Scientist: The target is a KTSC domain-containing protein from Bacillota, or possibly one domain of it: MRRYILANPMIRSAGYDAQRQVLEMEFASDGQICQFDNVPEEIWYRFRSHHLPALFFQHFIMGHYPERKMQEIG

The starting minibinder is: SNEFRALSRVALEELAAVLAQAMRRGDDERARSVIRQAAEQYGEFFSDRVKDLIVEAVESDDLEEKVEELVRALREEAR

Where do they meet?

Colleague: Binder helix 1 lies across the target's Asn8 to Met10 loop and the stretch from Leu52 to Gln58, where another loop runs into a helix. Binder helix 2 meets target His50, His51, Leu52, Leu55 and His59. All the structures and outcomes here are computed, not measured.

Scientist: What does the first step, E14M/A17E/Y42F, do?

Colleague: It is predicted to destabilize the complex greatly. Binder Glu14 starts out hydrogen bonded to target Asn8 and the backbone of Ala54 and Leu55. Binder Ala17 rests on target Pro9, and binder Tyr42 hydrogen bonds to target His50. Methionine and phenylalanine lack those bonding groups, while glutamate brings charge to a nonpolar contact. No reliable pose emerges, and the blame cannot be apportioned.

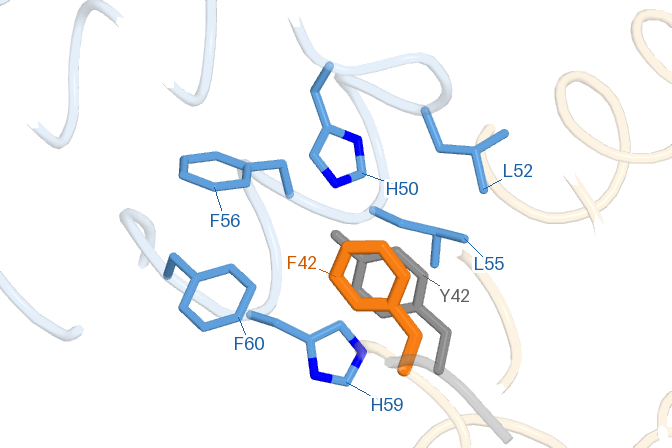
Y42F near target His50, Leu52 and Leu55, with the old side chain gray, the new one orange and target residues blue. In every panel, a dashed line is a polar contact in that particular model; the text follows the consensus of the predictions, so the two can differ.

Scientist: And A11V, in helix 1?

Colleague: That is predicted to be deleterious. Binder Ala11 sits against target Leu55, whereas the valine variant has no dependable placement. Valine branches right beside the backbone, which may suit this helical position poorly.

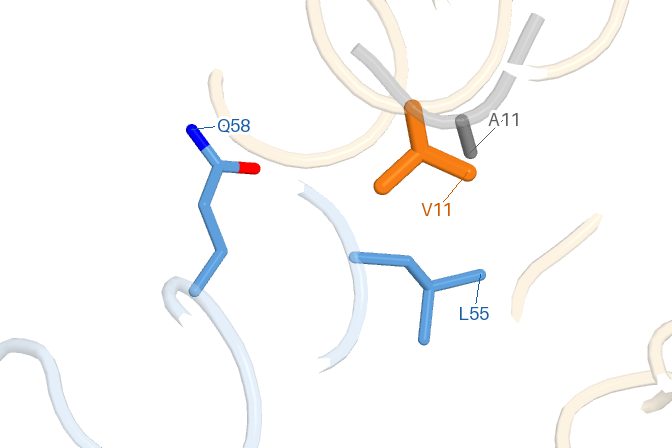
A11V beside target Leu55 and Gln58.

Scientist: How about L15I?

Colleague: It is predicted to destabilize the complex. Binder Leu15 makes a hydrophobic contact with target Leu52. Isoleucine's contacts are uncertain, but it has the same size and similar hydrophobicity, so shape probably matters.

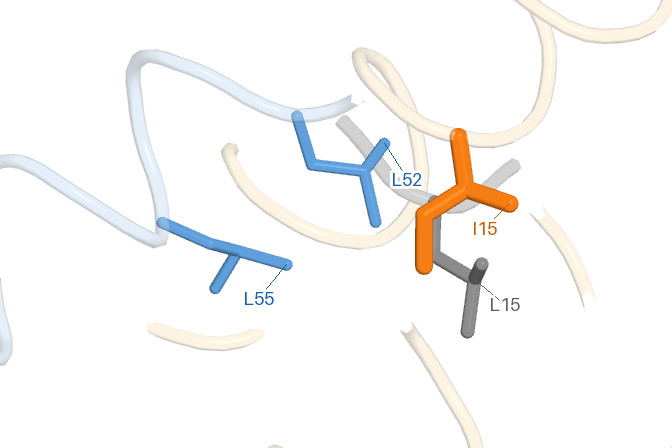
L15I with target Leu52 and Leu55.

Scientist: What happens with E14Q?

Colleague: The predicted effect is strongly deleterious, with no convincing bound arrangement. Binder Glu14 reaches the backbone of target Ala54 and Leu55 at the start of a helix, where exposed NH groups generally welcome a negative charge. Glutamine has similar reach but is neutral, suggesting that the carboxylate itself is important.

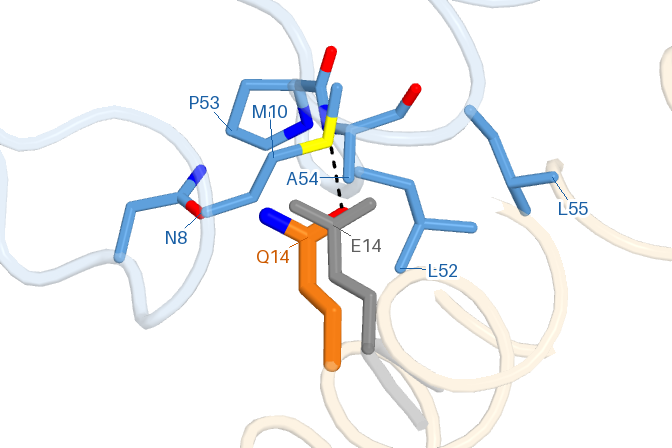
E14Q among target Asn8, Ala54 and Leu55.

Scientist: Over in helix 2, what about V34F?

Colleague: It is predicted to destabilize the complex severely. Binder Val34 lies against target His51. The variant cannot be placed reliably, perhaps because a phenyl ring needs more room than this loop leaves.

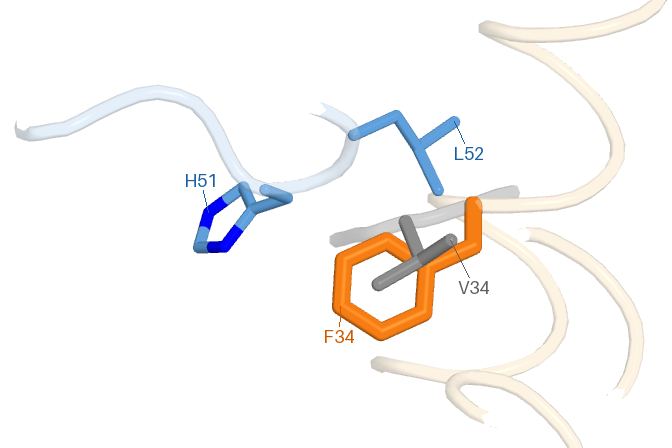
V34F next to target His51 and Leu52.

Scientist: How does A11Q fare?

Colleague: It is predicted to be highly deleterious. The contact between binder Ala11 and target Leu55 is nonpolar, and glutamine might bury an amide there without a partner. There is no trustworthy pose to check that against.

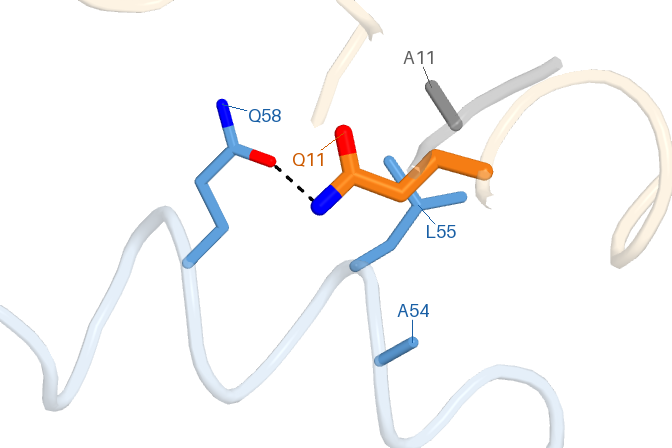
A11Q near target Ala54, Leu55 and Gln58.

Scientist: And V34T?

Colleague: This edit is predicted to stabilize the complex, and it enters the working design. Binder Thr34 keeps valine's contact with target His51 and adds one with Leu52. It is about the same size, and its hydroxyl may suit the partly polar surroundings, though no hydrogen bond to the target appears.

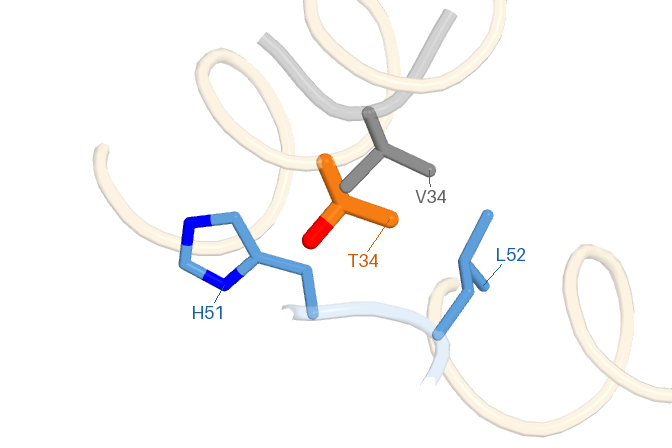
V34T alongside target His51 and Leu52.

Scientist: With Thr34 in place, what does L15Q do?

Colleague: It is predicted to destabilize the complex sharply, leaving the binding mode unresolved. A polar amide replaces the binder leucine that lies against target Leu52. Together with the isoleucine result, this suggests a need for both hydrophobicity and leucine's shape.

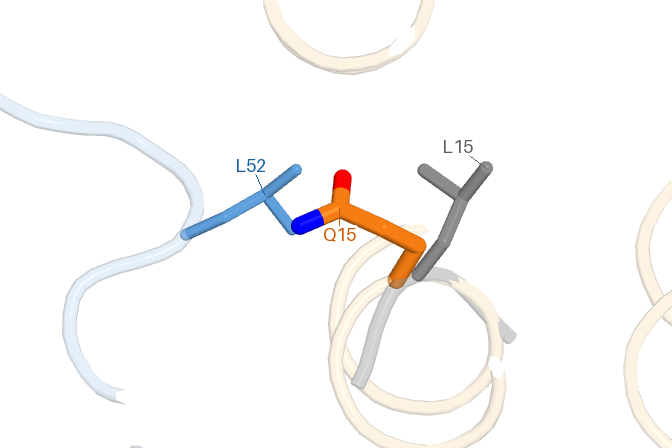
L15Q overlaid on the earlier design's pose, beside target Leu52.

Scientist: What about V18S/S33A/E65G?

Colleague: The combination is predicted to be very deleterious and yields no credible pose. Beforehand, binder Val18 touches target Leu52, binder Ser33 touches target His51, and Glu65 in binder helix 4 has no lasting target contact. Serine reduces nonpolar surface and glycine can loosen a helix, but this step cannot separate the effects.

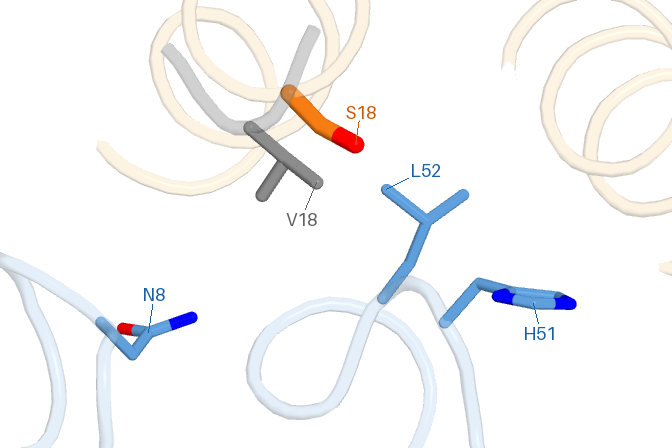
V18S near target Asn8, His51 and Leu52.

Scientist: And V18S alone?

Colleague: By itself it is predicted to destabilize the complex greatly. Binder Ser18 only grazes target His51 and Leu52. Elsewhere, binder Val10 loses target Leu55, and binder Ser33 loses target His51. Binder Tyr42 leaves target Leu52 for Phe60 and a hydrogen bond to the Phe56 backbone, while binder Phe45 picks up target His59. Valine's nonpolar contact with target Leu52 seems to help seat the whole interface.

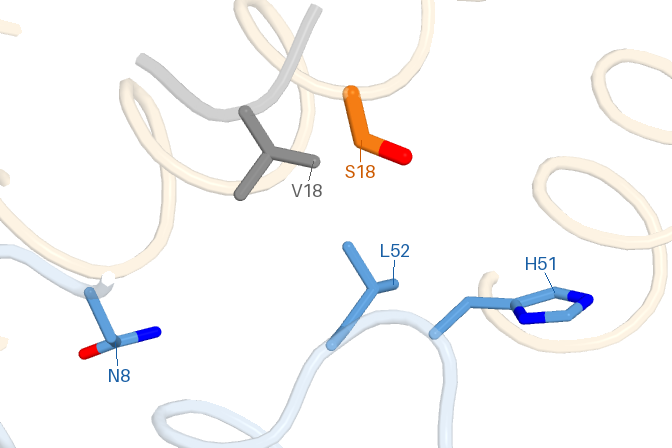
The single edit V18S, with target Asn8, His51 and Leu52.

Scientist: What comes of Q41R?

Colleague: A strongly deleterious effect is predicted. Gln41, in binder helix 2, only brushes target His50, and arginine's placement is uncertain, so the contacts explain little. Its length or positive charge may be unwelcome there.

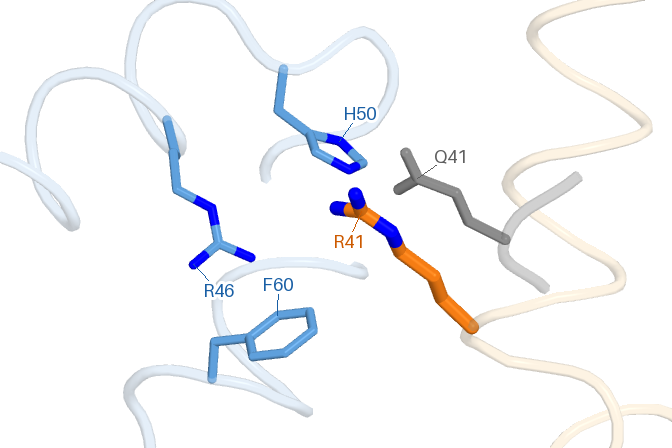
Q41R with target Arg46, His50 and Phe60.

Scientist: And A38M, a turn away?

Colleague: That is predicted to destabilize the complex substantially. Binder Ala38 makes glancing contact with target Leu52. No clear pose forms with methionine, whose longer side chain may crowd either the target loop or the binder's own helices.

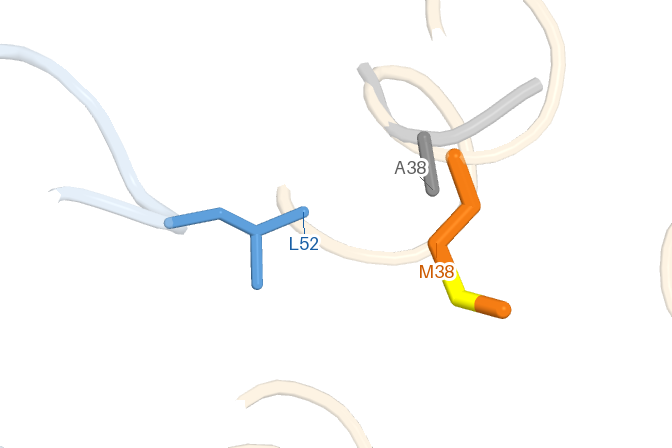
A38M superimposed on the earlier design's pose, near target Leu52.

Scientist: What does A16P do?

Colleague: It is predicted to be strongly beneficial, so it joins V34T in the working design. Neither alanine nor proline at this helix 1 position contacts the target consistently, but binder Gln37 gains a hydrogen bond to the backbone of target Leu52. Proline often bends a helix and might adjust how this one sits, although the contacts do not establish why the gain is so large.

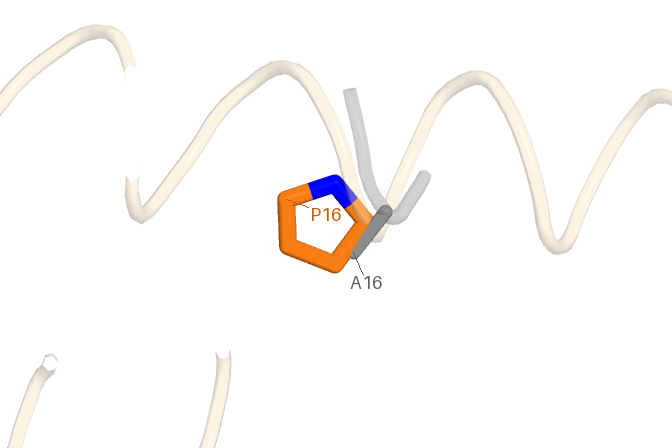
A16P, with no target residue near enough to draw.

Scientist: How about E14W/T34Q/Y42W?

Colleague: Together they are predicted to destabilize the complex severely, and no firm pose remains. Tryptophan cannot reproduce binder Glu14's carboxylate bonds. Glutamine lengthens binder position 34 beside target His51 and Leu52. The other tryptophan removes binder Tyr42's hydroxyl, where the working design hydrogen bonds to target His50 and the Phe56 backbone. Any of these could contribute.

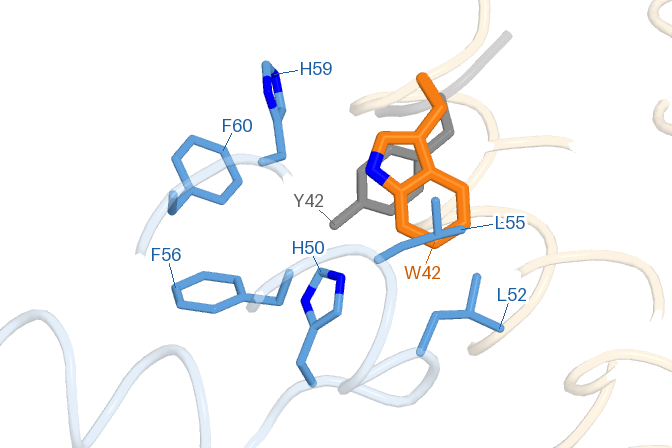
Y42W laid over the earlier design's pose, among target His50, Leu55, Phe56 and His59.

Scientist: And E14K/L15G/A17V?

Colleague: That set is predicted to be highly deleterious. It reverses binder Glu14's charge, strips away the leucine touching target Leu52, and enlarges the residue facing target Pro9. The new contacts are unresolved, and no single cause is isolated, though positions 14 and 15 are each sensitive in earlier steps.

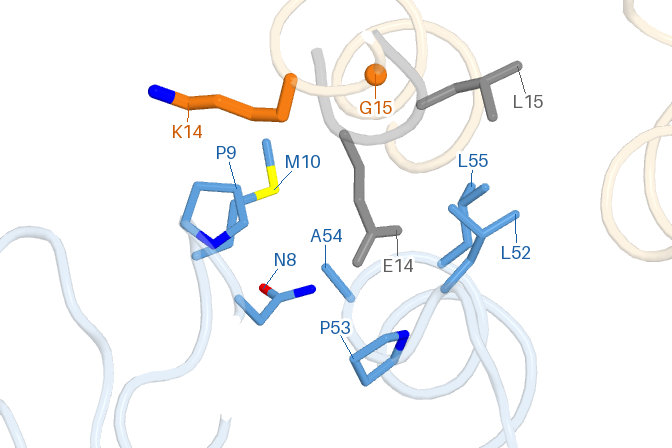
E14K and L15G on the earlier design's pose, near target Asn8, Leu52, Ala54 and Leu55.

Scientist: What about E14S?

Colleague: It is predicted to destabilize the complex greatly, with no well-defined placement. Serine can hydrogen bond, but it is uncharged and probably too short to bridge target Asn8 and the Ala54 and Leu55 backbone as glutamate does.

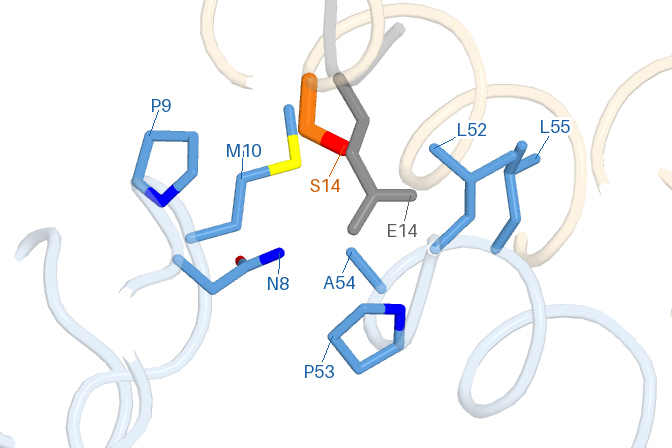
E14S overlaid on the earlier design's pose, with target Asn8, Ala54 and Leu55.

Scientist: How does A11L/Q41E/E44Q fare?

Colleague: It is predicted to be beneficial, and all three edits enter the working design. Binder Leu11 keeps the contact with target Leu55, offering nonpolar surface without valine's branching beside the backbone. Binder Glu41 turns a faint contact with target His50 into a hydrogen bond, while binder position 44 has no persistent target contact either way. Binder Tyr42 leaves target His50 and hydrogen bonds to His59, and binder Gln37 loses its bond to the target Leu52 backbone. No single edit can take the credit.

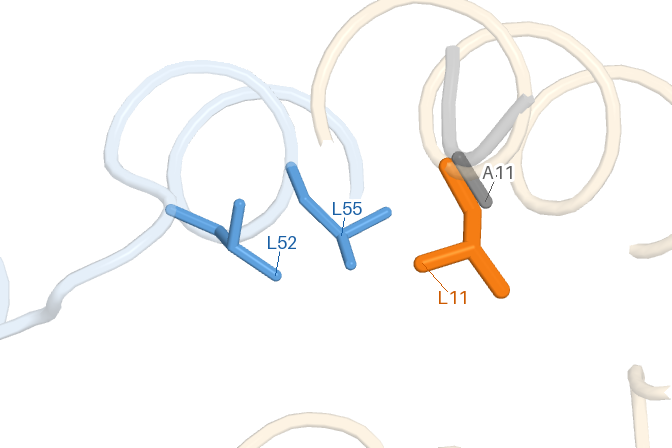
A11L beside target Leu52 and Leu55.

Scientist: Which design comes out best overall?

Colleague: The one carrying A11L/A16P/V34T/Q41E/E44Q, which has a confidently modelled interface and is predicted to form a much more stable complex than the starting design: SNEFRALSRVLLEELPAVLAQAMRRGDDERARSTIRQAAEEYGQFFSDRVKDLIVEAVESDDLEEKVEELVRALREEAR

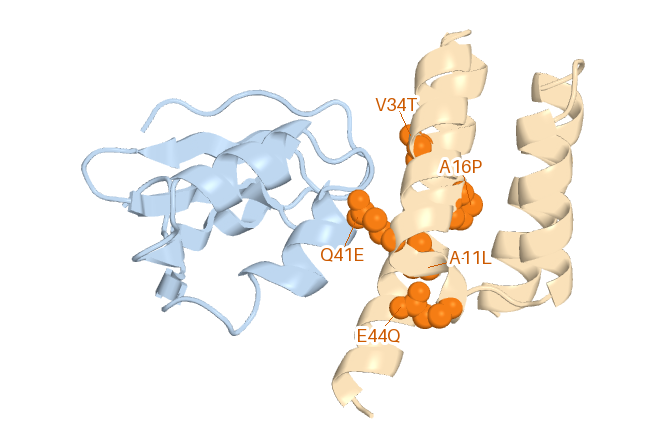
The whole final complex, with the target pale blue, the binder pale orange and side chains that differ from the start as orange spheres.

Scientist: So what does this target want from a binder?

Colleague: The predictions favor glutamate at binder position 14, bonding to target Asn8 and the backbone of Ala54 and Leu55. Around it they favor nonpolar side chains: binder Leu15 and Val18 on target Leu52, and binder Leu7, Val10 and Leu11 on target Leu55. Facing the target's histidines, the favored design is more polar. Binder Arg30, Ser33 and a compact Thr34 meet His51, binder Gln37 and Glu41 bond to His50, and binder Tyr42 bonds to His59. Binder Pro16 appears to help indirectly, which may be peculiar to this scaffold.

On the binder, the predictions argue against replacing Glu14, putting polar side chains at 11, 15 or 18, branching close to the backbone at 11 or 15, adding bulk at 34 or 38, and placing arginine at 41.